The target is a putative leucine-rich repeat domain, L domain-like protein, from Helianthus annuus.

Target sequence: MKAFGDLQLPNLISWSTTDCENLESFPDLQLSKLTMLKEMDIRYCPMMDASFPRGLWPPNLCSLKIGGLKKPISEWGYQNFPASLVKLELRGEPDVRNFSQLSHFFPSSLTSLDIYEFHNLESVSRGLQHLTSLQHLTISRCPKVNDLPETLLPSLLSLTILYGCPKLKERCEGRGSHYWPLISHIPKIQIEWRYLFIKYPLIYI

Starting nanobody (VHH) binder, numbered sequentially along the chain: QVQLQESGGGLVQAGGSLRLSCAVSGITFSHADMYWYRQAPGKQRELVAIIDPRGGADYADSAKGRFTISRDNTKNTVYLQMDNLKPEDTAVYYCNADYGFGDYWGQGTQVTVSS

Modelled complex:
């Protein structure tokens, strides 16, 4: 399927890609008409030109998962995301070595940022400073990342460092680690599940 | 209606091997992150292995070097090959799929490793 036709479900609340190996674009202007759409997952669509829809995002979108697209997000221009967008999950981009390359992509409304599978990413300390509402940061499968956005750490409610982040784990784990003085105040710290013990369901129920 | 069905558990002697399977329906399997978890009696459920849609795998320290996660997208099935099993591997093993905005679990399969 190279493109969606008319979306026949104006009350759609959540959308995830299905069988999208050949999907090249979203319908022009139809995404902005999806006023009920809150959640959108467009990961792993290798033929999709992610510069579409050219800033015409669903006006009440709250959560976006994106990555694995034909045009890497590092090549996108400014995106006019709705102010309702509070959660963003990104899947890896091989050409990204630090987040200053993506600073224009991250909307200031974000409260939660999840980054996955950035195999060449070395630094997240730059490019995120404008995210003054950020409360939740998750990093997974980013083997070369060795720093944190220090100016944002005081406001975090959770920091999650999952599997595949050996450099960051070493610098964050334990009282003698480099980052411990800067993250020890965070109410919820999870390093490879040690502090929360589960993703789903909660062990204590 | 999403369904995850684990199989391949059972009783095995220490040093032995088992291969777990999890058949998945009701989602686009090729886009799902797939996980194996386990829960021993009286213990918290813990992550064992993950395999992403691109085939990238990672493991808990307790599983590294002994367990191998794999997937077959033509059969919508994820596998866990468990070698050199130890009594401490005794647990119920759960298959988990992360797809879209849903989180889906199987009912689990018992693995018992006798000494």
């Amino acid at each position: 399927m190279k493109a969606f036709g008319d979306l026949q479900l104006p009350n759609l609340i959540s959308w995830s890609t299905t069988d999208c190996e050949n999907l090249e674009s979203f319908p022009d202007l139809q995404l902005s008409k999806l006023t009920m759409l809150k959640e959108m997952d467009i990961r792993y669509c290798p033929m999709m030109d992610a510069s579409f829809p050219r800033g015409l995002w669903p006006p009440n979108l709250c959560s976006l998962k994106i990555g694995g697209l034909k045009k890497p997000i590092s090549e996108w221009g400014y995106q006019n995301f709705p102010a309702s967008l509070v959660k963003l999950e990104l899947r890896g981009e091989p050409d990204v070595r630090n987040f200053s390359q993506l600073s224009h992509f991250f909307p200031s409304s974000l409260t939660s940022l999840d980054i996955y599978e950035f195999h060449n990413l070395e630094s997240v300390s730059r490019g995120l400073q404008h995210l003054t509402s950020l409360q939740h940061l998750t990093i997974s499968r980013c083997p070369k990342v060795n720093d944190l956005p220090e100016t944002l750490l005081p406001s975090l409610l959770s920091l999650t460092i999952l599997y595949g982040c050996p450099k960051l784990k070493e610098r964050c784990e334990g009282r003698g680690s480099h980052y411990w003085p800067l993250i020890s105040h965070i109410p919820k710290i999870q390093i490879e599940w040690r502090y929360l013990f589960i993703k789903y369901p909660l062990i204590y129920i | 209606q999403v369904q995850l069905q684990e199989s391949g558990g059972g009783l095995v002697q220490a040093g032995g091997s088992l291969r777990l399977s999890c058949a998945v329906s009701g989602i686009t399997f090729s886009h799902a992150d797939m996980y194996w978890y386990r829960q021993a009696p009286g213990k918290q459920r813990e992550l064992v292995a993950i395999i992403d849609p691109r085939g990238g795998a990672d493991y808990a320290d307790s599983a590294k070097g002994r367990f191998t996660i794999s997937r077959d997208n033509t059969k919508n099935t994820v596998y866990l090959q468990m070698d050199n099993l130890k009594p401490e591997d005794t647990a119920v093993y759960y298959c988990n799929a992360d797809y879209g905005f849903g989180d889906y679990w199987g009912q689990g399969t018992q693995v018992t490793v006798s000494s």

All structures and binding effects here are computed predictions that only experiments could confirm.

What does F101E, in the binder's CDR3, do to the starting design?

It is predicted to destabilize the complex, so the starting design remains the reference. F101 rests against target E39, M40, D41, S63 and K65, whereas the candidate cannot be placed reliably. Glutamate probably suffers both from losing the ring and from bringing negative charge near two acidic residues.

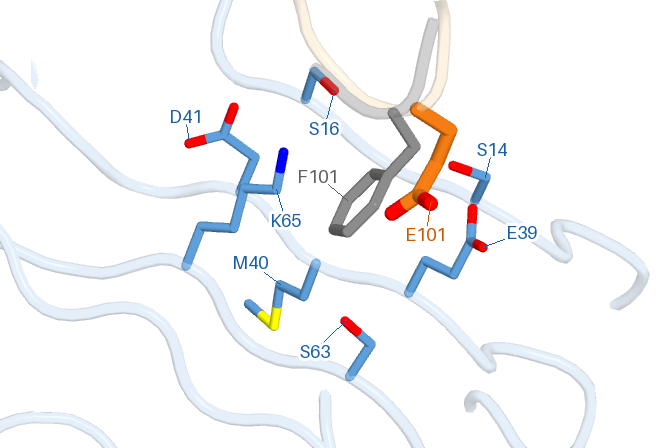
F101E overlaid on the reference pose near target E39, D41 and K65, with the old side chain gray, the new one orange and target residues blue. These views use one predicted model apiece and draw its polar contacts as dashes; the text follows the consensus of the predictions, so the two can differ.

How do Y35L in CDR1, D52Y in CDR2 and F101L fare together?

Predicted binding is weaker, and no dependable binding arrangement emerges. In the reference, binder Y35 has no steady contact, while D52 forms a salt bridge with target R141. Leucine may fill the F101 site poorly, but the combined replacements leave the cause open.

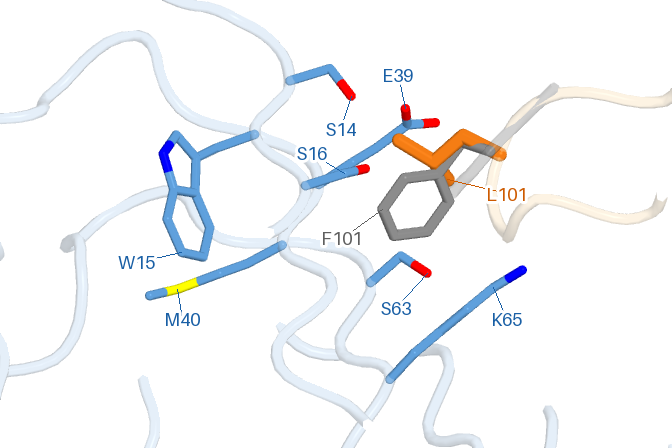
F101L overlaid on the reference pose near target E39, M40 and K65.

What about D52Y with P53I in CDR2 and D98E in CDR3?

This candidate comes out ahead in the prediction and becomes the reference. Binder Y52 lies against target R141, giving up the salt bridge but removing a negative charge near target E117. I53, like the proline, contacts target Y44. E98 loses aspartate's salt bridge to target K199 and only grazes K65, and binder D58 loses its hydrogen bond to the target G164 backbone. Relief of repulsion may outweigh these losses, though no replacement is isolated.

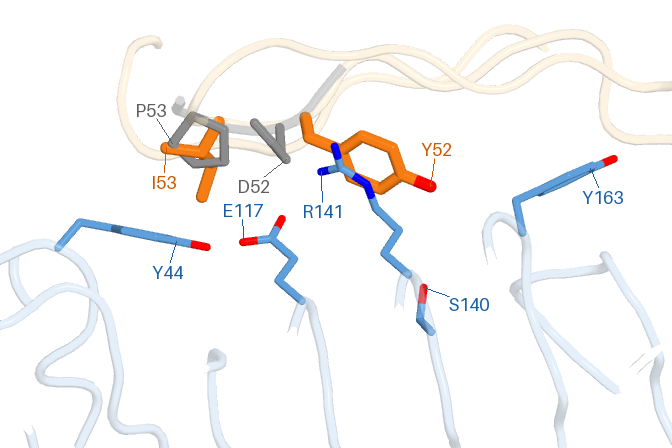
D52Y and P53I with target Y44, E117 and R141.

What happens with F101W?

Predicted binding is much weaker. Phenylalanine's packing against target E39, M40, D41 and K65 gives way to an uncertain placement. Tryptophan is also aromatic, but its double ring may be too large here.

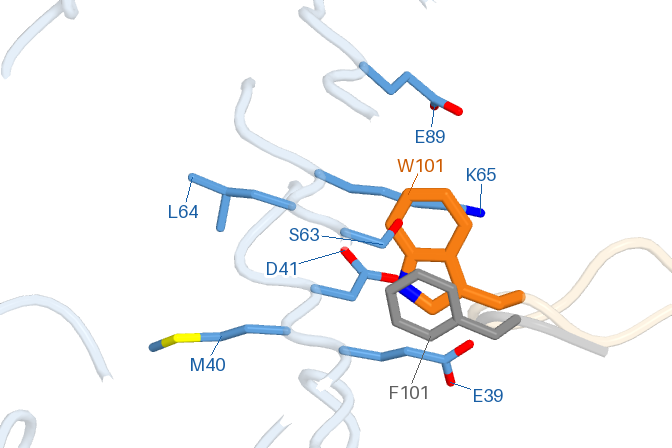
F101W overlaid on the reference pose near target E39, M40, D41 and K65.

How does F101Y do alongside T28A in CDR1 and N96Q in CDR3?

The candidate is a far poorer predicted binder, with no reliable pose. Binder T28 and N96 only brush target T18 and K199, respectively, so suspicion falls on the hydroxyl added to the well-packed F101 ring, without proof.

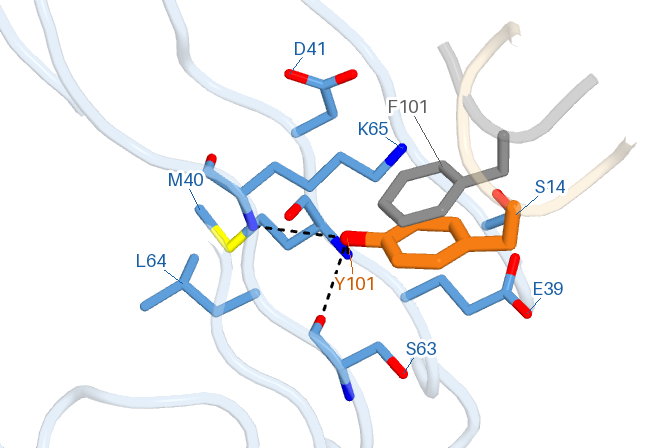
F101Y with target E39, M40, D41 and K65.

What does Y99W do in CDR3?

Predicted binding is essentially unchanged, and the reference keeps tyrosine. Y99 leans on target T18 and W99 on target S16, apparently an even trade.

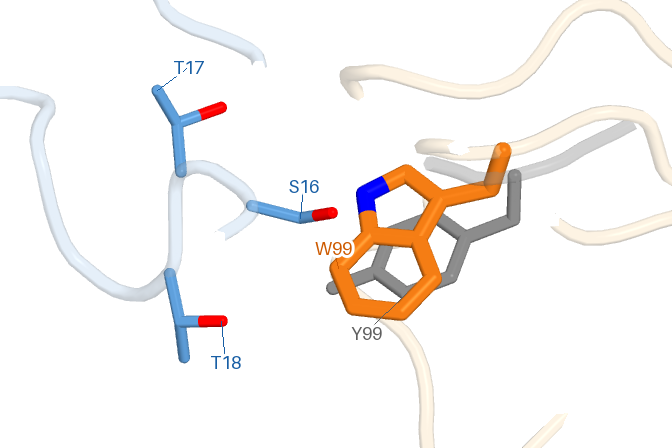
Y99W with target S16, T17 and T18.

And the neighbouring replacement G100V?

It is predicted to destabilize the complex greatly. The binder's G100 backbone hydrogen-bonds to target K65, while the valine candidate finds no clear position. A branched side chain may crowd the site or prevent a backbone shape that glycine allows.

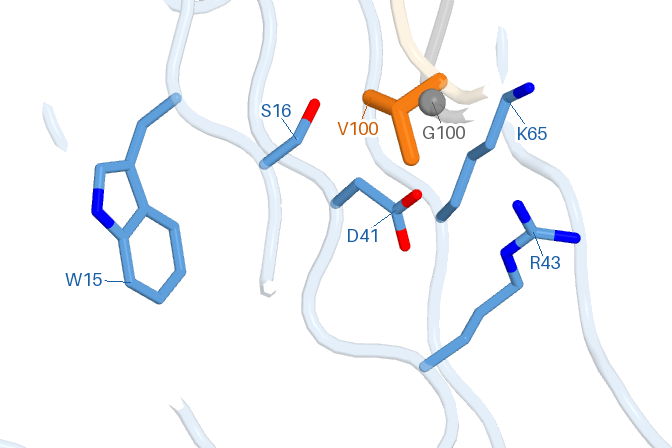
G100V overlaid on the reference pose near target D41, R43 and K65.

What comes of H31D in CDR1, D58L in CDR2 and F101Y?

The candidate falls far behind in the prediction, and its placement is uncertain. In the reference, binder H31 hydrogen-bonds to target E21 and the T17 backbone, and binder D58 contacts target Y163. Aspartate could repel E21, although F101Y is again a suspect.

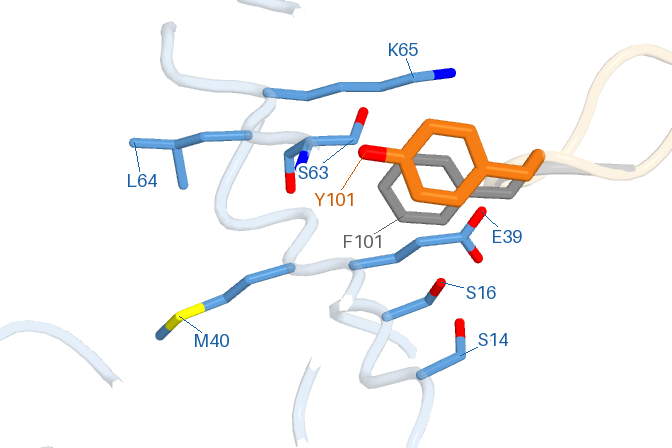
F101Y overlaid on the reference pose near target E39, M40 and K65.

How does H31T fare with Y52E and R54S in CDR2?

Predicted binding is much weaker, without a trustworthy pose. The candidate gives up the hydrogen-bonding H31, the Y52 ring against target R141, and R54, which lies on target Y44 and pairs with E117. Removing a positive charge and adding a negative one near E117 plausibly hurts.

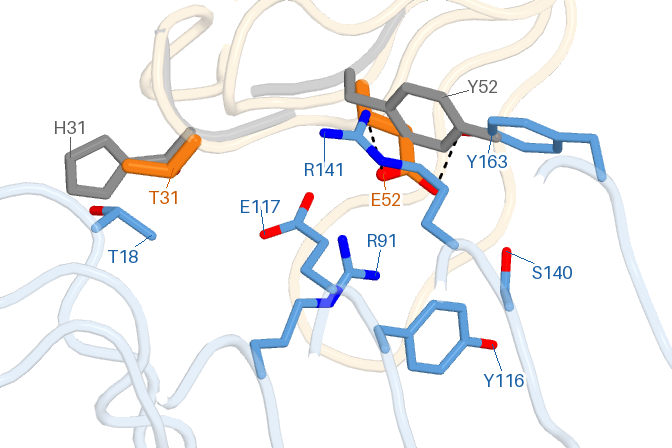
Y52E and H31T with target T18, E117 and R141.

What about Y59N in CDR2 with E98L and F101H?

This is a much poorer predicted binder, and its contacts cannot be assigned. Binder Y59 and E98 only skim target Y163 and K65 in the reference, so the more polar ring at 101 is a likely, though unisolated, cause.

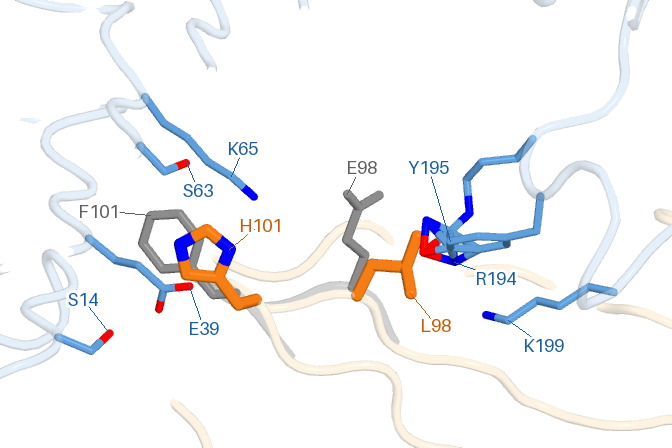
F101H and E98L overlaid on the reference pose near target E39, K65 and K199.

What do H31G, I50M in CDR2 and R54T do together?

They are predicted to destabilize the complex. G31 loses histidine's hydrogen bonds and hardly reaches target T18 and D19. M50 only grazes target Y163, where isoleucine sits snugly. T54 still contacts target Y44 but trades the salt bridge with E117 for a hydrogen bond. Each loss may contribute.

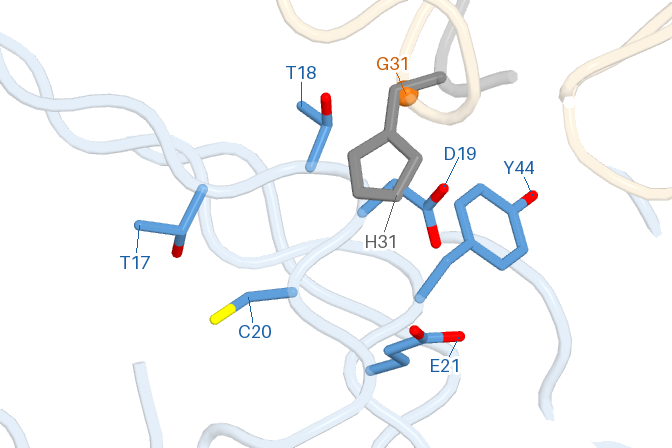
H31G with target T17, T18, D19 and E21.

How does CDR3 respond to Y99H, F101S and D103Y?

The candidate comes out far behind in the prediction, with no settled arrangement. In the reference, Y99 contacts target T18, and D103 only brushes target K199. Serine probably cannot supply the broad packing surface of F101, though the other replacements may share responsibility.

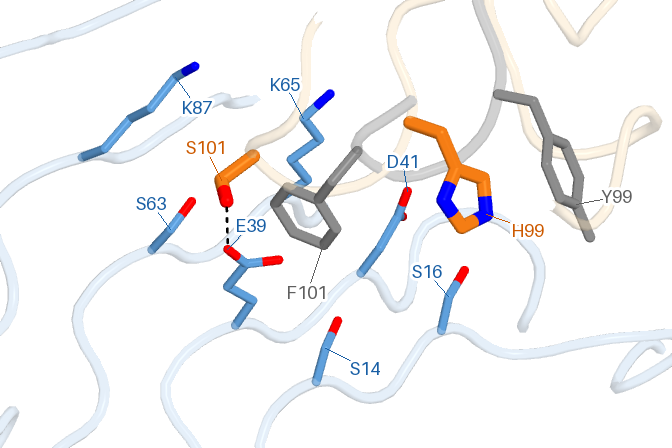
F101S and Y99H with target S16, E39, D41 and K65.

What does D33E do in CDR1?

It is predicted to stabilize the complex greatly, and the candidate becomes the reference. Binder D33 pairs with target R91 in the starting design but has no steady contact by this stage. E33 restores that salt bridge, presumably because its extra methylene carries the same charge farther. The binder's Y59 backbone also gains a hydrogen bond to target Y163.

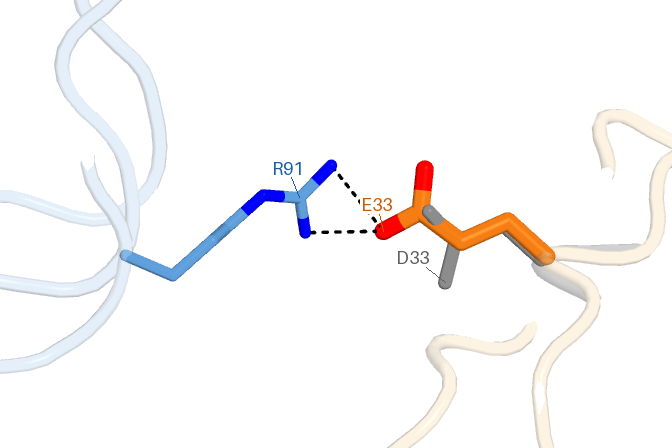
D33E with target R91.

What follows from T28L, I53V and Y59F?

Predicted binding is stronger, and all three enter the reference. L28 settles against target T18, which threonine scarcely reaches. V53 keeps the contact with target Y44, and F59 the backbone hydrogen bond to target Y163. Elsewhere, binder H31 gains packing against Y44, R54 regains its salt bridge to target E117, and Y99 hydrogen-bonds to the target T17 backbone. Binder D61 also no longer sits near the like-charged target E192. The benefit may be spread across the interface and cannot be credited to one replacement.

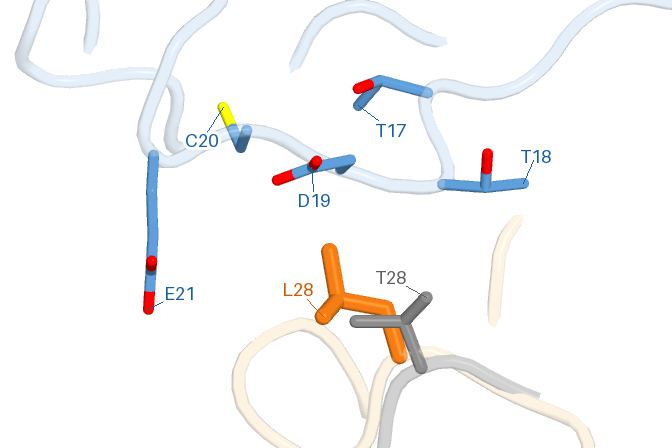
T28L with target T17, T18 and D19.

How do V53S, F59Y and E98D fare?

The candidate is a far poorer predicted binder that cannot be positioned with confidence. In this reference, binder E98 forms salt bridges with target R43 and K65, which the shorter aspartate may not reach. Serine also offers target Y44 less nonpolar surface than valine. F59Y seems less suspect, since tyrosine makes the same backbone bond in the preceding reference.

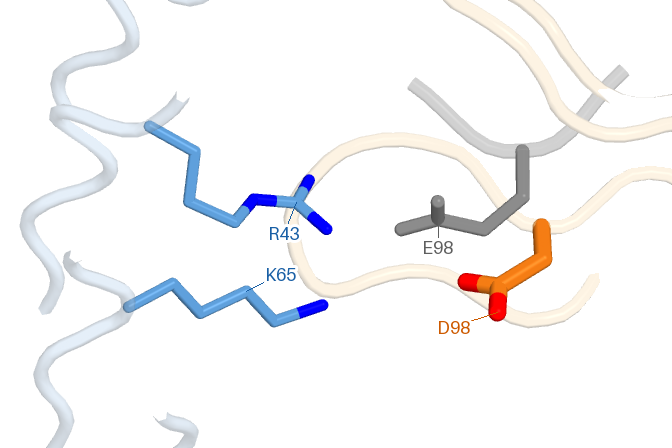
E98D with target R43 and K65.

What happens with Y52G?

Predicted binding is much weaker. The packing against target R141 disappears, leaving faint contact with target E117. Binder F59 loses its bond to target Y163 and D61 again approaches target E192, although D58 recovers its bond to target G164. Since glycine is also uncharged, the ring itself appears to matter.

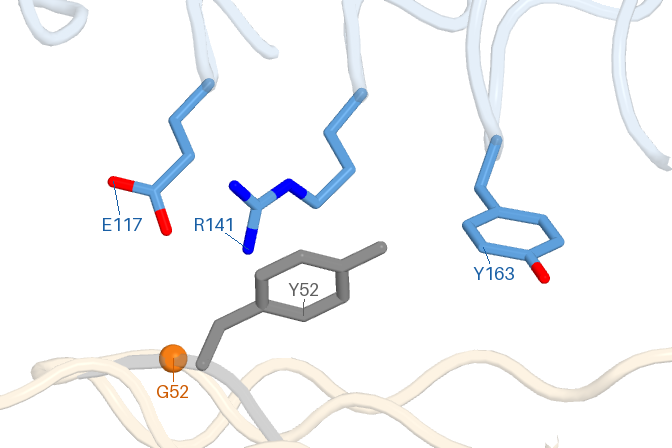
Y52G with target E117, R141 and Y163.

And I50R?

It is predicted to destabilize the complex severely. Binder I50 nestles against target Y163 and W193, whereas arginine only skims target S140, L162 and W193. Binder E33 is no longer close to the like-charged target E117, but that apparently cannot offset putting a long, charged side chain on an aromatic patch.

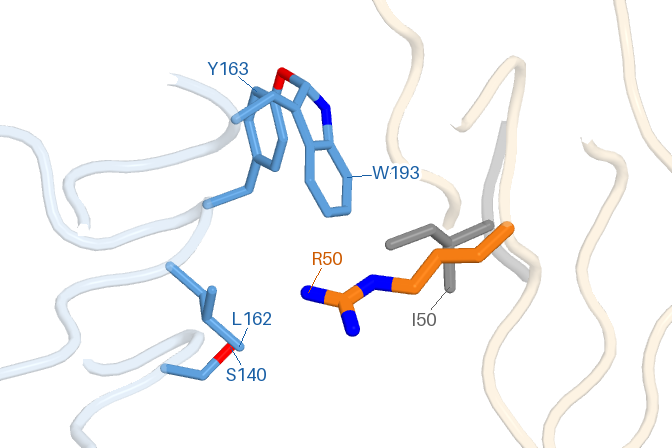
I50R with target S140, L162, Y163 and W193.

What do Y52F and G55Y in CDR2 do with Y99F?

They come out far behind in the prediction. F52 keeps the contact with target R141 and adds Y163. Y55 lies against target E117 and H119 in place of glycine's backbone bond to R141, and F99 contacts target S16 instead of bonding to T17. Binder F59 and framework L47 lose their interactions with Y163. The new packing seems not to repay these losses, though the replacements cannot be judged separately.

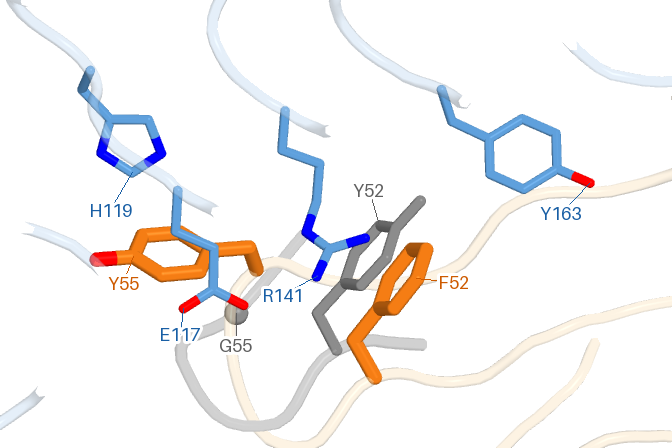
Y52F and G55Y with target E117, H119, R141 and Y163.

Which design is best overall?

The reference carrying T28L, D33E, Y59F, D52Y, P53V and D98E is a far better predicted binder than the start, with a confidently modelled interface.

Its sequence: QVQLQESGGGLVQAGGSLRLSCAVSGILFSHAEMYWYRQAPGKQRELVAIIYVRGGADFADSAKGRFTISRDNTKNTVYLQMDNLKPEDTAVYYCNAEYGFGDYWGQGTQVTVSS

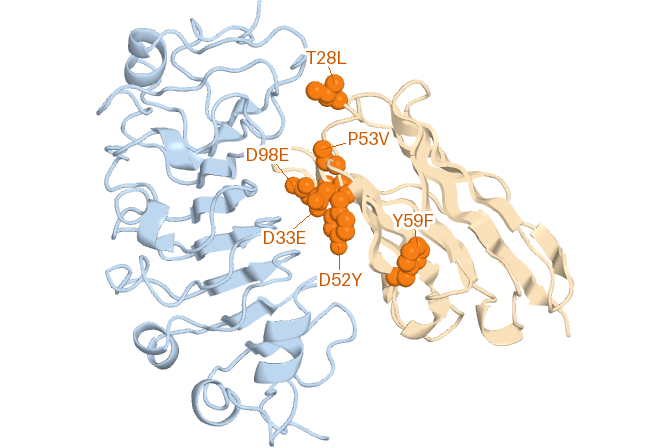
The whole final complex, with the target pale blue, the binder pale orange and side chains that differ from the start as orange spheres.

What does this target want from a binder?

In CDR3, the predictions favor glycine at 100, its backbone bonding to target D41 and K65, and phenylalanine at 101 against target E39, M40, D41 and K65. Every candidate altering either falls behind, while position 99 accepts tyrosine or tryptophan. They also favor glutamate's reach at binder 33, toward target R91, and less certainly at 98, toward target R43 and K65.

In CDR2, they favor nonpolar I50 against target Y163 and W193, and the Y52 ring against target R141. Evidence from combined replacements also supports binder H31, V53 and R54 around target Y44, with R54 pairing with target E117, plus L28 against target T18 and glycine at 55.

The predictions argue against charge at binder 50, a bulkier residue at 100, a charged or larger side chain at 101, and removing the ring at 52.